Editing a nanobody against a Bacteroidales phage tail protein

The target is a phage tail protein from a Bacteroidales bacterium, possibly a single domain of it: MDGTRVFQYQLTIKYGTKLIKGLKTTGLKIKPNYEEILLKEQEGDPEEELIDYDTEMSIAGDTWERAASEAATHEDFETLREAASSGVSVAFVYGRMSSGEKIVSGNAKLQDWSEDAGSEKKAGSWSGSMKAVKGTVVFGTYSG

The starting nanobody, numbered sequentially along its chain, is: EVQLVESGGGLVQAGGSLRLSCVASGIKVKDDMLAWYRQPPGNERDWVATILEDILIYADSVKGRFTVSRDNAKNTLYLQMNSLEPEDTATYYCWDTINGIWGQGTLVTVSS

Co-folded model of the target and the binder:
């Protein structure tokens, strides 16, 4: 039996404890950061050593409001808009949330928020970036 | 004021078990993202496990041996450690991921 491909619609994010109403796309970017090491006895090219990572999640969706019955399980885009302007951090969990799968968690600040107005026949859209707070990001196995 | 107080550490022989507790105040453990970290002697803190609602996340080094749980009525987070090995020797810390608050730590020593 072959392995299972992971499609984009299977990867999602929890914003705090909640899903995001209208969420359509997610992405994960991990960028390692290096620093040059200068040794007194060493001549020639400097060596590099891994210091940490920048982790960022892109999110985008439509401007749908949650139903009142969804208040405990979903955030809507207005809450995210306010968070993007405040600079406060929020917990996140990203990945496919099935037992045994690898997932990413940590704290992040929502930034780079953008909204495009819809038309008479189409809902508006939004996008943003969740930049992880360094030192809070962990990669683990979902057990749930 | 958020405060986390760990307890339950001690000396245990390899293969043994130990349960750590983290009593919280100023937050409700059911609504927060909490984690266990450990700091081996002379090393940096390593992540052990995280809990957020029903989501439990474990480091590969402890998966299958350690279990995180909570008691919402006692506002307490637990770490059940089984099949302990000498490399599990560390000071264990409870961490409130959202508020950025650490507990004082509790020392676990696993002898061979």
């Amino acid at each position: 039996m072959d392995g299972t491909r992971v499609f984009q619609y299977q990867l999602t994010i929890k914003y705090g404890t909640k899903l995001i109403k209208g969420l359509k796309t997610t992405g994960l970017k991990i960028k390692p950061n290096y620093e040059e090491i200068l040794l007194k006895e060493q001549e020639g090219d400097p060596e590099e050593e891994l210091i940490d990572y920048d982790t960022e999640m892109s999110i985008a969706g439509d401007t749908w409001e949650r139903a009142a019955s969804e208040a405990a399980t979903h955030e809507d885009f207005e809450t995210l808009r306010e968070a993007a302007s405040s600079g406060v951090s929020v917990a996140f969990v990203y990945g496919r949330m099935s037992s045994g799968e690898k997932i990413v968690s940590g704290n992040a600040k929502l930034q780079d928020w953008s909204e495009d107005a819809g038309s008479e026949k189409k809902a508006g859209s939004w996008s943003g970036s969740m930049k992880a707070v360094k030192g809070t990001v962990v990669f683990g196995t979902y057990s749930g | 004021e958020v405060q986390l107080v760990e307890s339950g550490g001690g000396l245990v022989q390899a293969g043994g078990s130990l349960r750590l507790s983290c009593v919280a105040s100023g937050i409700k453990v059911k609504d927060d993202m909490l984690a266990w970290y450990r700091q081996p002697p002379g090393n940096e803190r390593d992540w052990v496990a995280t809990i957020l609602e029903d989501i439990l996340i474990y480091a590969d080094s402890v998966k299958g041996r350690f279990t995180v749980s909570r008691d919402n009525a006692k506002n307490t987070l637990y770490l059940q450690m089984n099949s302990l090995e000498p490399e599990d020797t560390a000071t264990y810390y409870c961490w409130d991921t959202i508020n950025g608050i650490w507990g004082q730590g509790t020392l676990v020593t696993v002898s061979s």

Nothing here was tested at the bench, and all structures and effects on binding are a model's predictions.

Problem: What does p.Leu52Tyr + p.Thr97His, in the nanobody's CDR2 and CDR3, do to the starting design?

Solution: The mutant comes out behind in the prediction, so the start remains the parent, the best design so far. Leu52 lies against target Thr17, and Thr97 hydrogen-bonds to target Asn107 through a backbone contact. Both replacements bring rings that may be hard to accommodate, but the model cannot place the mutant reliably.

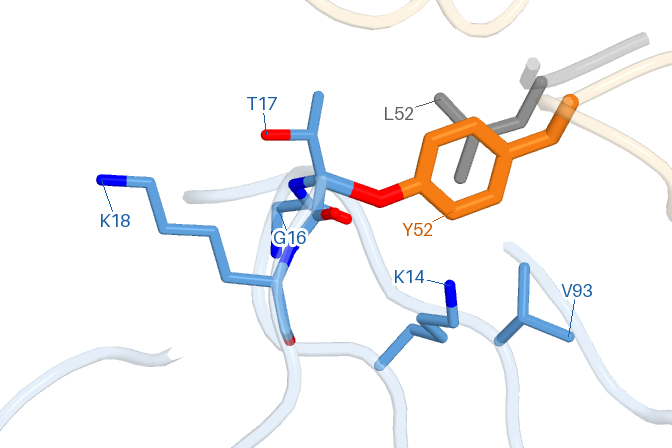
The p.Leu52Tyr edit near target Lys14, Gly16 and Thr17, with the old side chain gray, the new one orange and target residues blue. Throughout, dashed lines are the polar contacts of just the one model drawn; the description keeps to bonds found in a majority of the models.

Problem: How does the CDR2 combination p.Leu52Phe + p.Leu56Tyr + p.Tyr58Glu fare?

Solution: It ranks worse, and its docking is uncertain. In the parent, Leu56 and Tyr58 pair backbone to backbone with target Ser143 and Thr141, much as neighboring strands do, and both touch Ser143. Enlarging two leucines while swapping a ring for a charge could disturb that arrangement.

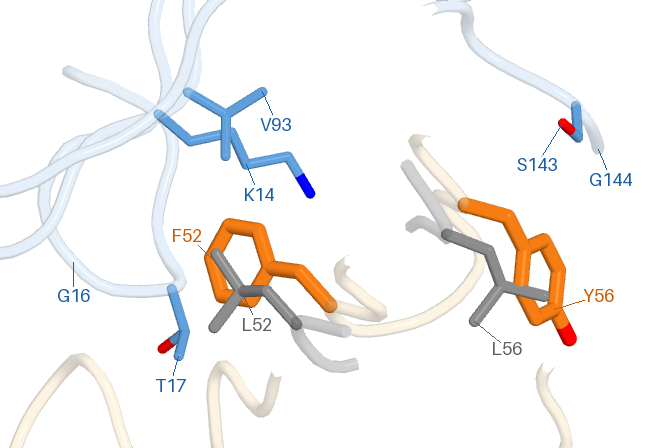
The p.Leu52Phe and p.Leu56Tyr edits near target Thr17, Val93 and Ser143.

Problem: What happens with p.Thr97Ile alone in CDR3?

Solution: The modelled interface improves, and this mutant becomes the parent. Position 97 gives up its hydrogen bond to target Asn107 and rests against target Thr136. Replacing a hydroxyl with hydrocarbon seems to suit this spot, even though binder Met33 loses touch with target Ser105 and binder Lys63 comes near the like-charged target Lys102.

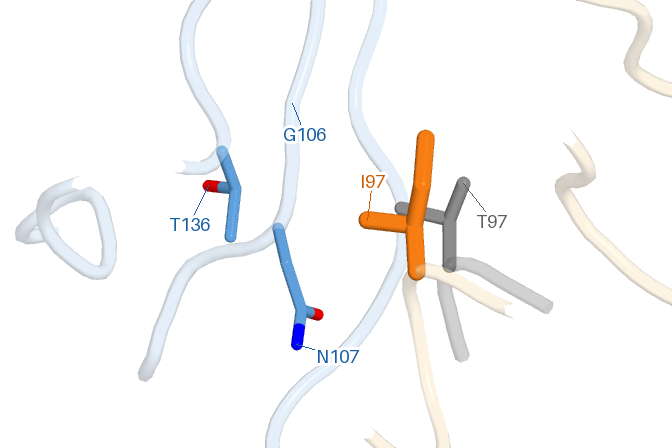
The p.Thr97Ile edit with target Gly106, Asn107 and Thr136.

Problem: Next door, what is the effect of p.Ile98Val?

Solution: The prediction is essentially unchanged, and the parent keeps Ile98. Isoleucine sits against target Ala91, whereas valine, a carbon shorter, only grazes Ala91 and Asn107. Binder Met33 regains target Ser105, perhaps offsetting the looser fit.

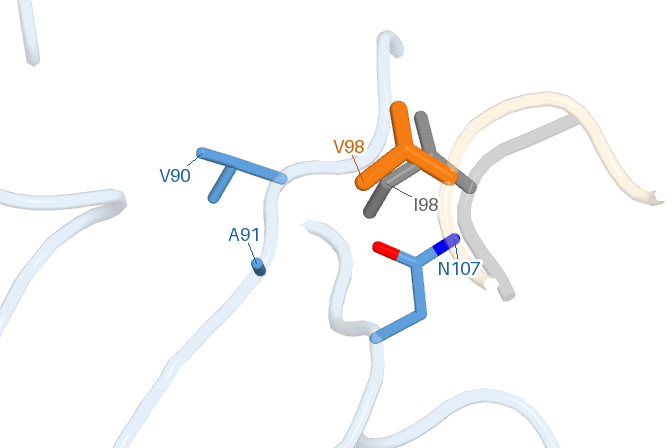
The p.Ile98Val edit with target Val90, Ala91 and Asn107.

Problem: Where does p.Leu52Thr + p.Glu53Gln + p.Ile57Leu leave CDR2?

Solution: Far behind in the prediction, without a dependable binding geometry. In the parent, Leu52 covers target Gly16 and Thr17, Glu53 hydrogen-bonds to Thr17, and Ile57 meets target Ile103 and Gly140. The edits shrink the first, neutralize the second and reshape the third, and this mutant cannot separate their effects.

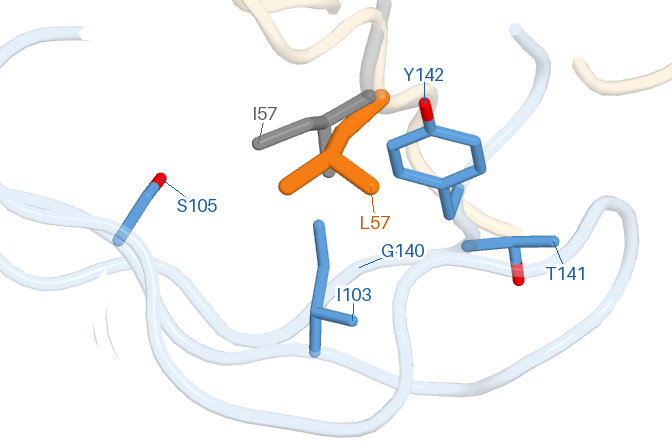
The p.Ile57Leu edit, overlaid on the parent's pose, near target Ile103, Ser105 and Gly140.

Problem: What comes of p.Thr50Arg + p.Glu53Met + p.Tyr58Asn, again in CDR2?

Solution: These edits are predicted to impair binding severely, and no convincing complex emerges. Thr50 only brushes target Val138, so a long, charged arginine might be awkward beside that hydrophobic residue. Methionine also cannot reproduce Glu53's hydrogen bond to target Thr17, and asparagine offers target Ser143 less surface than Tyr58.

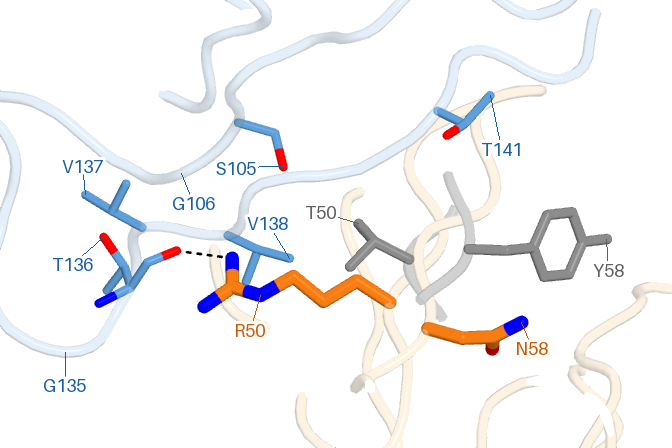
The p.Thr50Arg and p.Tyr58Asn edits near target Thr136, Val138 and Thr141.

Problem: How does CDR2 respond to the smaller side chains of p.Leu52Gly + p.Leu56Val + p.Tyr58Ser?

Solution: The modelled interface deteriorates sharply, leaving the nanobody's position unresolved. The edits strip away material that lay against target Gly16, Thr17 and Ser143. Backbone bonds from positions 56 and 58 remain chemically possible, but they may need support from the surrounding side chains.

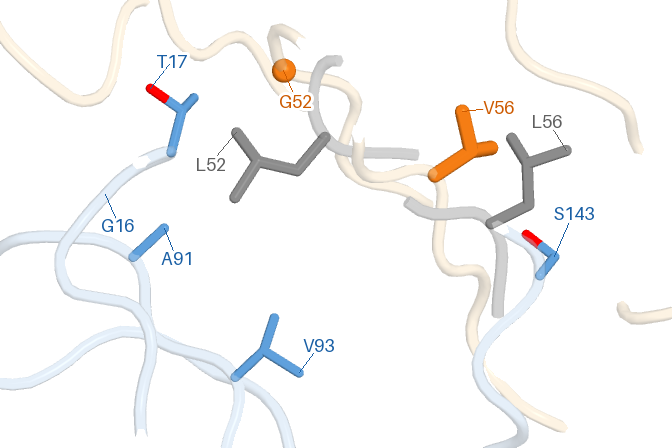
The p.Leu52Gly and p.Leu56Val edits near target Gly16, Thr17 and Ser143.

Problem: Does the isomer swap p.Leu56Ile make a difference?

Solution: It is expected to hurt, and the model no longer settles on a pose. Leu56 both touches target Ser143 and bonds to its backbone. Isoleucine has the same atoms but branches closer to the main chain, so side-chain shape apparently matters here, although the contacts do not reveal how.

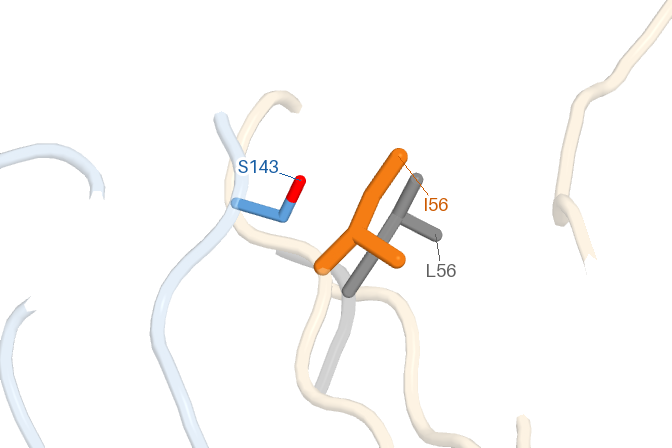
The p.Leu56Ile edit beside target Ser143.

Problem: What about p.Glu53Asp + p.Leu56Thr + p.Ile97Thr, spanning CDR2 and CDR3?

Solution: This mutant ranks worse. Asp53 forms a salt bridge with target Lys14 in place of Glu53's contacts with Thr17. Thr56 keeps the backbone bond to target Ser143 but loses the snug contact with it, and Thr97 trades target Thr136 for the old bond to Asn107. Undoing the earlier gain at 97 plausibly contributes, and the new salt bridge does not make up the overall loss.

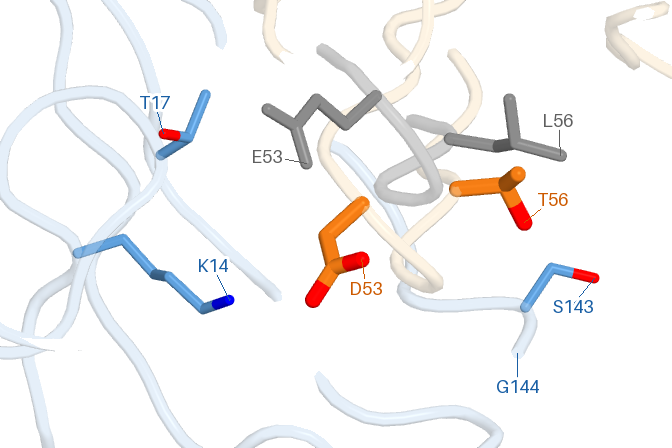
The p.Leu56Thr and p.Glu53Asp edits with target Lys14, Thr17 and Ser143.

Problem: How does the prediction treat p.Glu53Phe + p.Leu56Thr + p.Ile98Gln?

Solution: It puts the mutant far behind and finds no trustworthy placement. Phenylalanine cannot supply Glu53's hydrogen bond to target Thr17, threonine shortens the side chain beside target Ser143, and glutamine brings a polar amide where Ile98 met the methyl group of target Ala91. Any of these could be responsible.

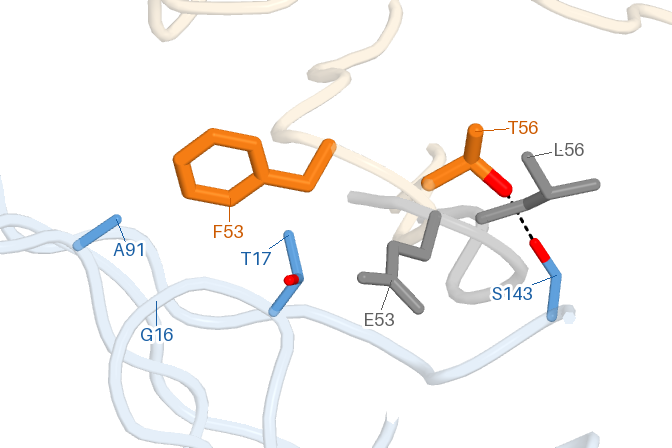
The p.Leu56Thr and p.Glu53Phe edits near target Thr17, Ala91 and Ser143.

Problem: What follows from pairing CDR2 and CDR3 edits in p.Asp54Gln + p.Ile97His?

Solution: The pair is predicted to impair binding. His97 leaves target Thr136 to lie against Ala91 and Gly106 and hydrogen-bond to Asn107. Gln54, like the aspartate before it, only skims the target near Gly144. Binder Glu53 switches from target Thr17 to a salt bridge with Lys14, and binder Met33 shifts from target Gly106 to Val93. The new contacts look reasonable and do not readily explain the loss.

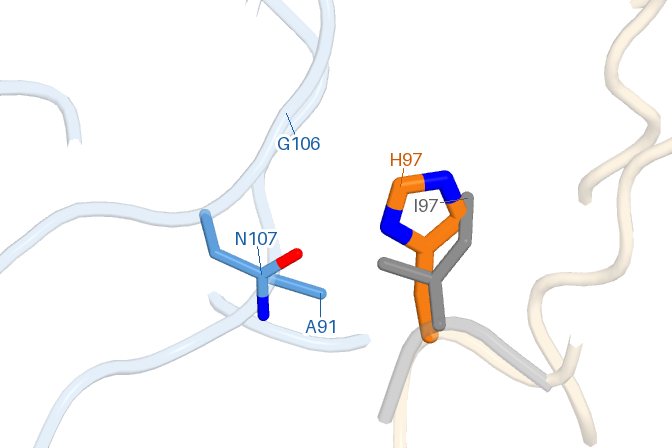
The p.Ile97His edit with target Ala91, Gly106 and Asn107, the parent overlaid on the mutant's pose.

Problem: What do two conservative CDR2 swaps, p.Ile55Val + p.Leu56Ile, produce?

Solution: The mutant ranks much worse, with no reliable docking. Ile55 nestles against target Val93 and Tyr142, and valine shortens its reach. Since p.Leu56Ile already hurt alone, it is a likely contributor, though the larger drop suggests that Val55 adds a cost in this pairing.

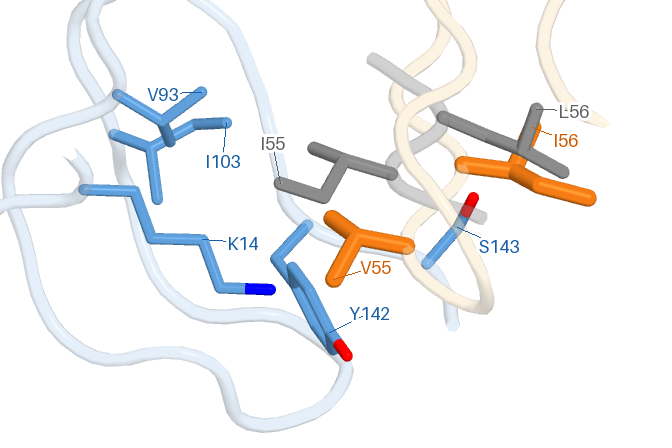
The p.Ile55Val and p.Leu56Ile edits near target Val93, Tyr142 and Ser143.

Problem: What does p.Ile57Leu do by itself?

Solution: It is expected to hurt badly, and the pose becomes uncertain. Ile57 fits against target Ile103 and Gly140. Leucine is similarly greasy but forks one carbon farther out, which may be a poor shape for this patch. This edit could account for much of the earlier loss when it accompanied edits at 52 and 53.

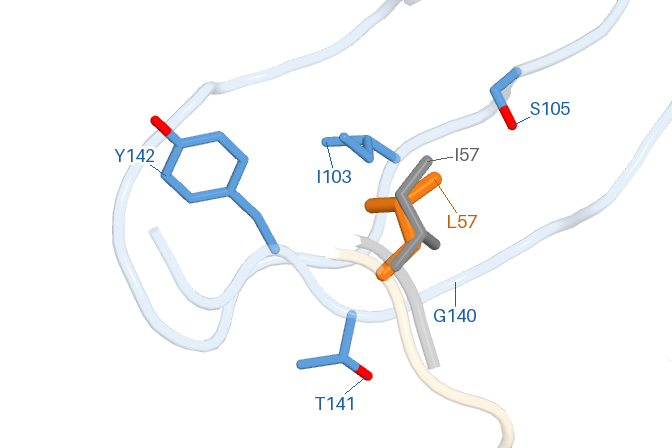
The p.Ile57Leu edit near target Ile103, Ser105, Gly140 and Tyr142.

Problem: How does the nanobody fare with p.Tyr58Gln + p.Trp95Ala?

Solution: The modelled interface deteriorates greatly, and the complex is left undefined. Two aromatic side chains disappear together: Tyr58 from beside target Ser143, and CDR3's Trp95 from against target Thr136. Losing those broad surfaces is a plausible cause, though tryptophan may also support the nanobody's own structure.

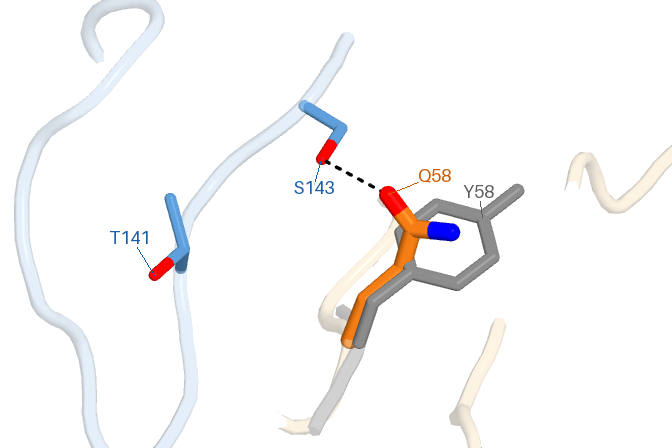
The p.Tyr58Gln edit near target Thr141 and Ser143.

Problem: What is the result of p.Ile97Val + p.Ile98Val in CDR3?

Solution: The mutant comes out far ahead in the prediction and becomes the parent. Val97 settles against target Gly106, where Ile97 had leaned on Thr136, and Val98 now sits firmly against both target Ala91 and Asn107. Binder Lys63 is also no longer close to target Lys102. Because p.Ile98Val alone was neutral, the gain points to Val97 or to the pairing; two compact side chains may let the loop seat more closely.

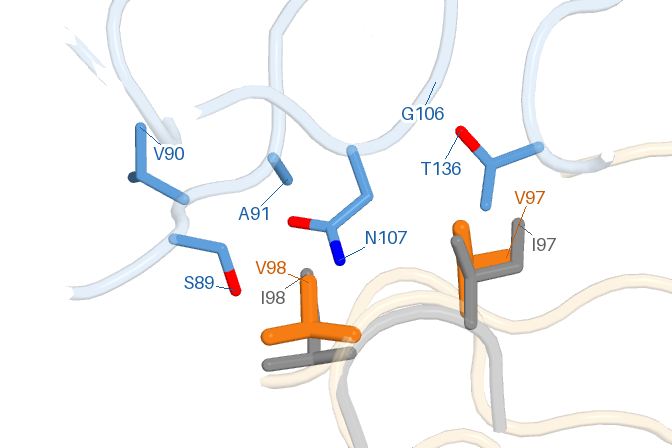
The p.Ile98Val and p.Ile97Val edits with target Ala91, Gly106, Asn107 and Thr136.

Problem: On this parent, what does p.Glu53Asp + p.Ile55Val + p.Ile57Met do in CDR2?

Solution: It is predicted to improve binding, and all three edits carry forward. Met57 keeps target Ile103 and Gly140 and also reaches Val104, Ser105 and Val138, perhaps because an unbranched, flexible chain can follow a surface that leucine cannot. Val55 retains target Lys14, Val93 and Tyr142. Asp53 still touches target Thr17 without the hydrogen bond, while binder Asp54 gains a salt bridge to Lys14. Met57's wider footprint is an appealing explanation, but no mutant isolates it.

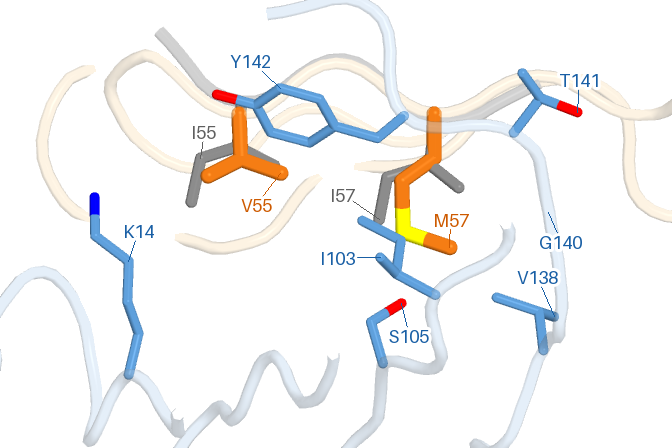
The p.Ile57Met and p.Ile55Val edits with target Lys14, Ile103, Ser105, Val138 and Tyr142.

Problem: What is the consequence of p.Asp54Gly in CDR2?

Solution: This mutant ranks far worse and cannot be positioned with confidence. Glycine removes the carboxylate that paired with target Lys14 and makes the loop more flexible. The lost salt bridge is a likely cause, though a change in loop shape could matter too.

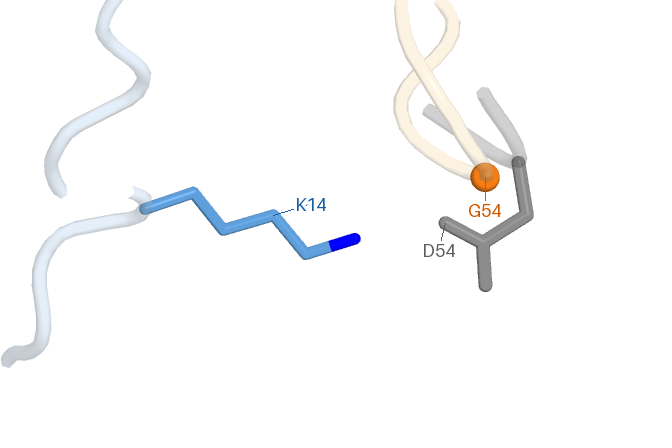
The p.Asp54Gly edit, overlaid on the parent's pose, beside target Lys14.

Problem: What happens when p.Met33Phe + p.Tyr58Leu + p.Val97Gly alters all three CDRs?

Solution: The combination is expected to hurt greatly, and it yields no credible pose. Met33 spreads across target Ala91, Ser105 and Gly106, where a rigid ring may fit poorly. Glycine removes the side chain that touches target Gly106 and Thr136 in this parent, and leucine replaces the ring beside target Ser143. Their separate costs are unknown.

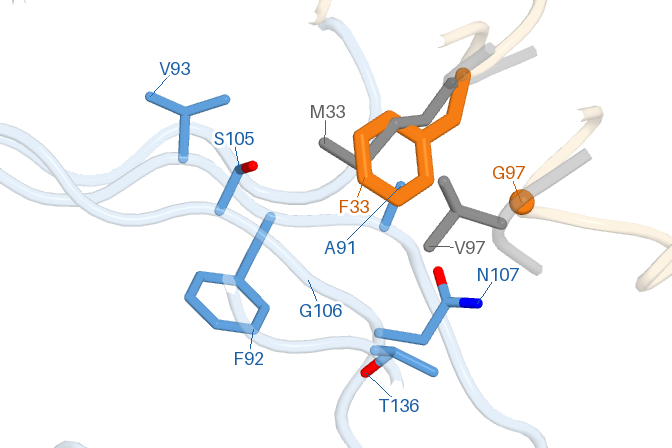
The p.Met33Phe and p.Val97Gly edits near target Ala91, Ser105, Gly106 and Thr136.

The best design overall carries p.Glu53Asp + p.Ile55Val + p.Ile57Met + p.Thr97Val + p.Ile98Val. It ranks far better than the start, and its predicted interface is confident.

Its sequence is: EVQLVESGGGLVQAGGSLRLSCVASGIKVKDDMLAWYRQPPGNERDWVATILDDVLMYADSVKGRFTVSRDNAKNTLYLQMNSLEPEDTATYYCWDVVNGIWGQGTLVTVSS

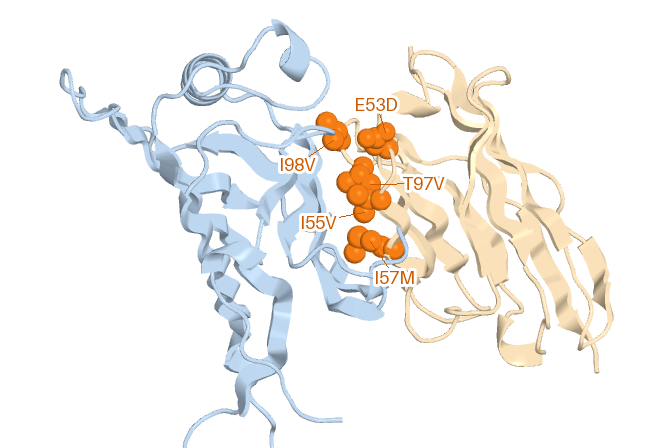
The final complex, with the target pale blue, the nanobody pale orange and side chains that differ from the start as orange spheres.

For this target, the predictions favor a CDR2 that pairs backbone to backbone with target Thr141 and Ser143, using Tyr58 and Leu56. Around that pairing, they favor hydrophobic side chains of particular shapes: leucine at 52 against target Thr17 and Ala91, valine or isoleucine at 55 against Val93 and Tyr142, and methionine or isoleucine at 57 against Ile103 and Gly140. In CDR3 they favor compact valines at 97 and 98, over target Gly106, Thr136, Ala91 and Asn107.

The best model also uses Met33 across target Ala91, Ser105 and Gly106, Trp95 against Thr136, and framework Trp47 along Val138 to Gly140. Acidic side chains meet the target's lysines, with Asp54 at Lys14 and framework Asp60 at Lys102, although Trp47 and Asp60 were never varied.

The clearest things to avoid in the predictions are isoleucine at 56, leucine at 57 and glycine at 54, each of which hurt alone. Every mutant that replaced Leu52 or Tyr58 also fell behind, though always with other edits present. Overall, the predictions favor a close, mostly hydrophobic fit around the backbone pairing, where even exchanging one isomer for another can be costly.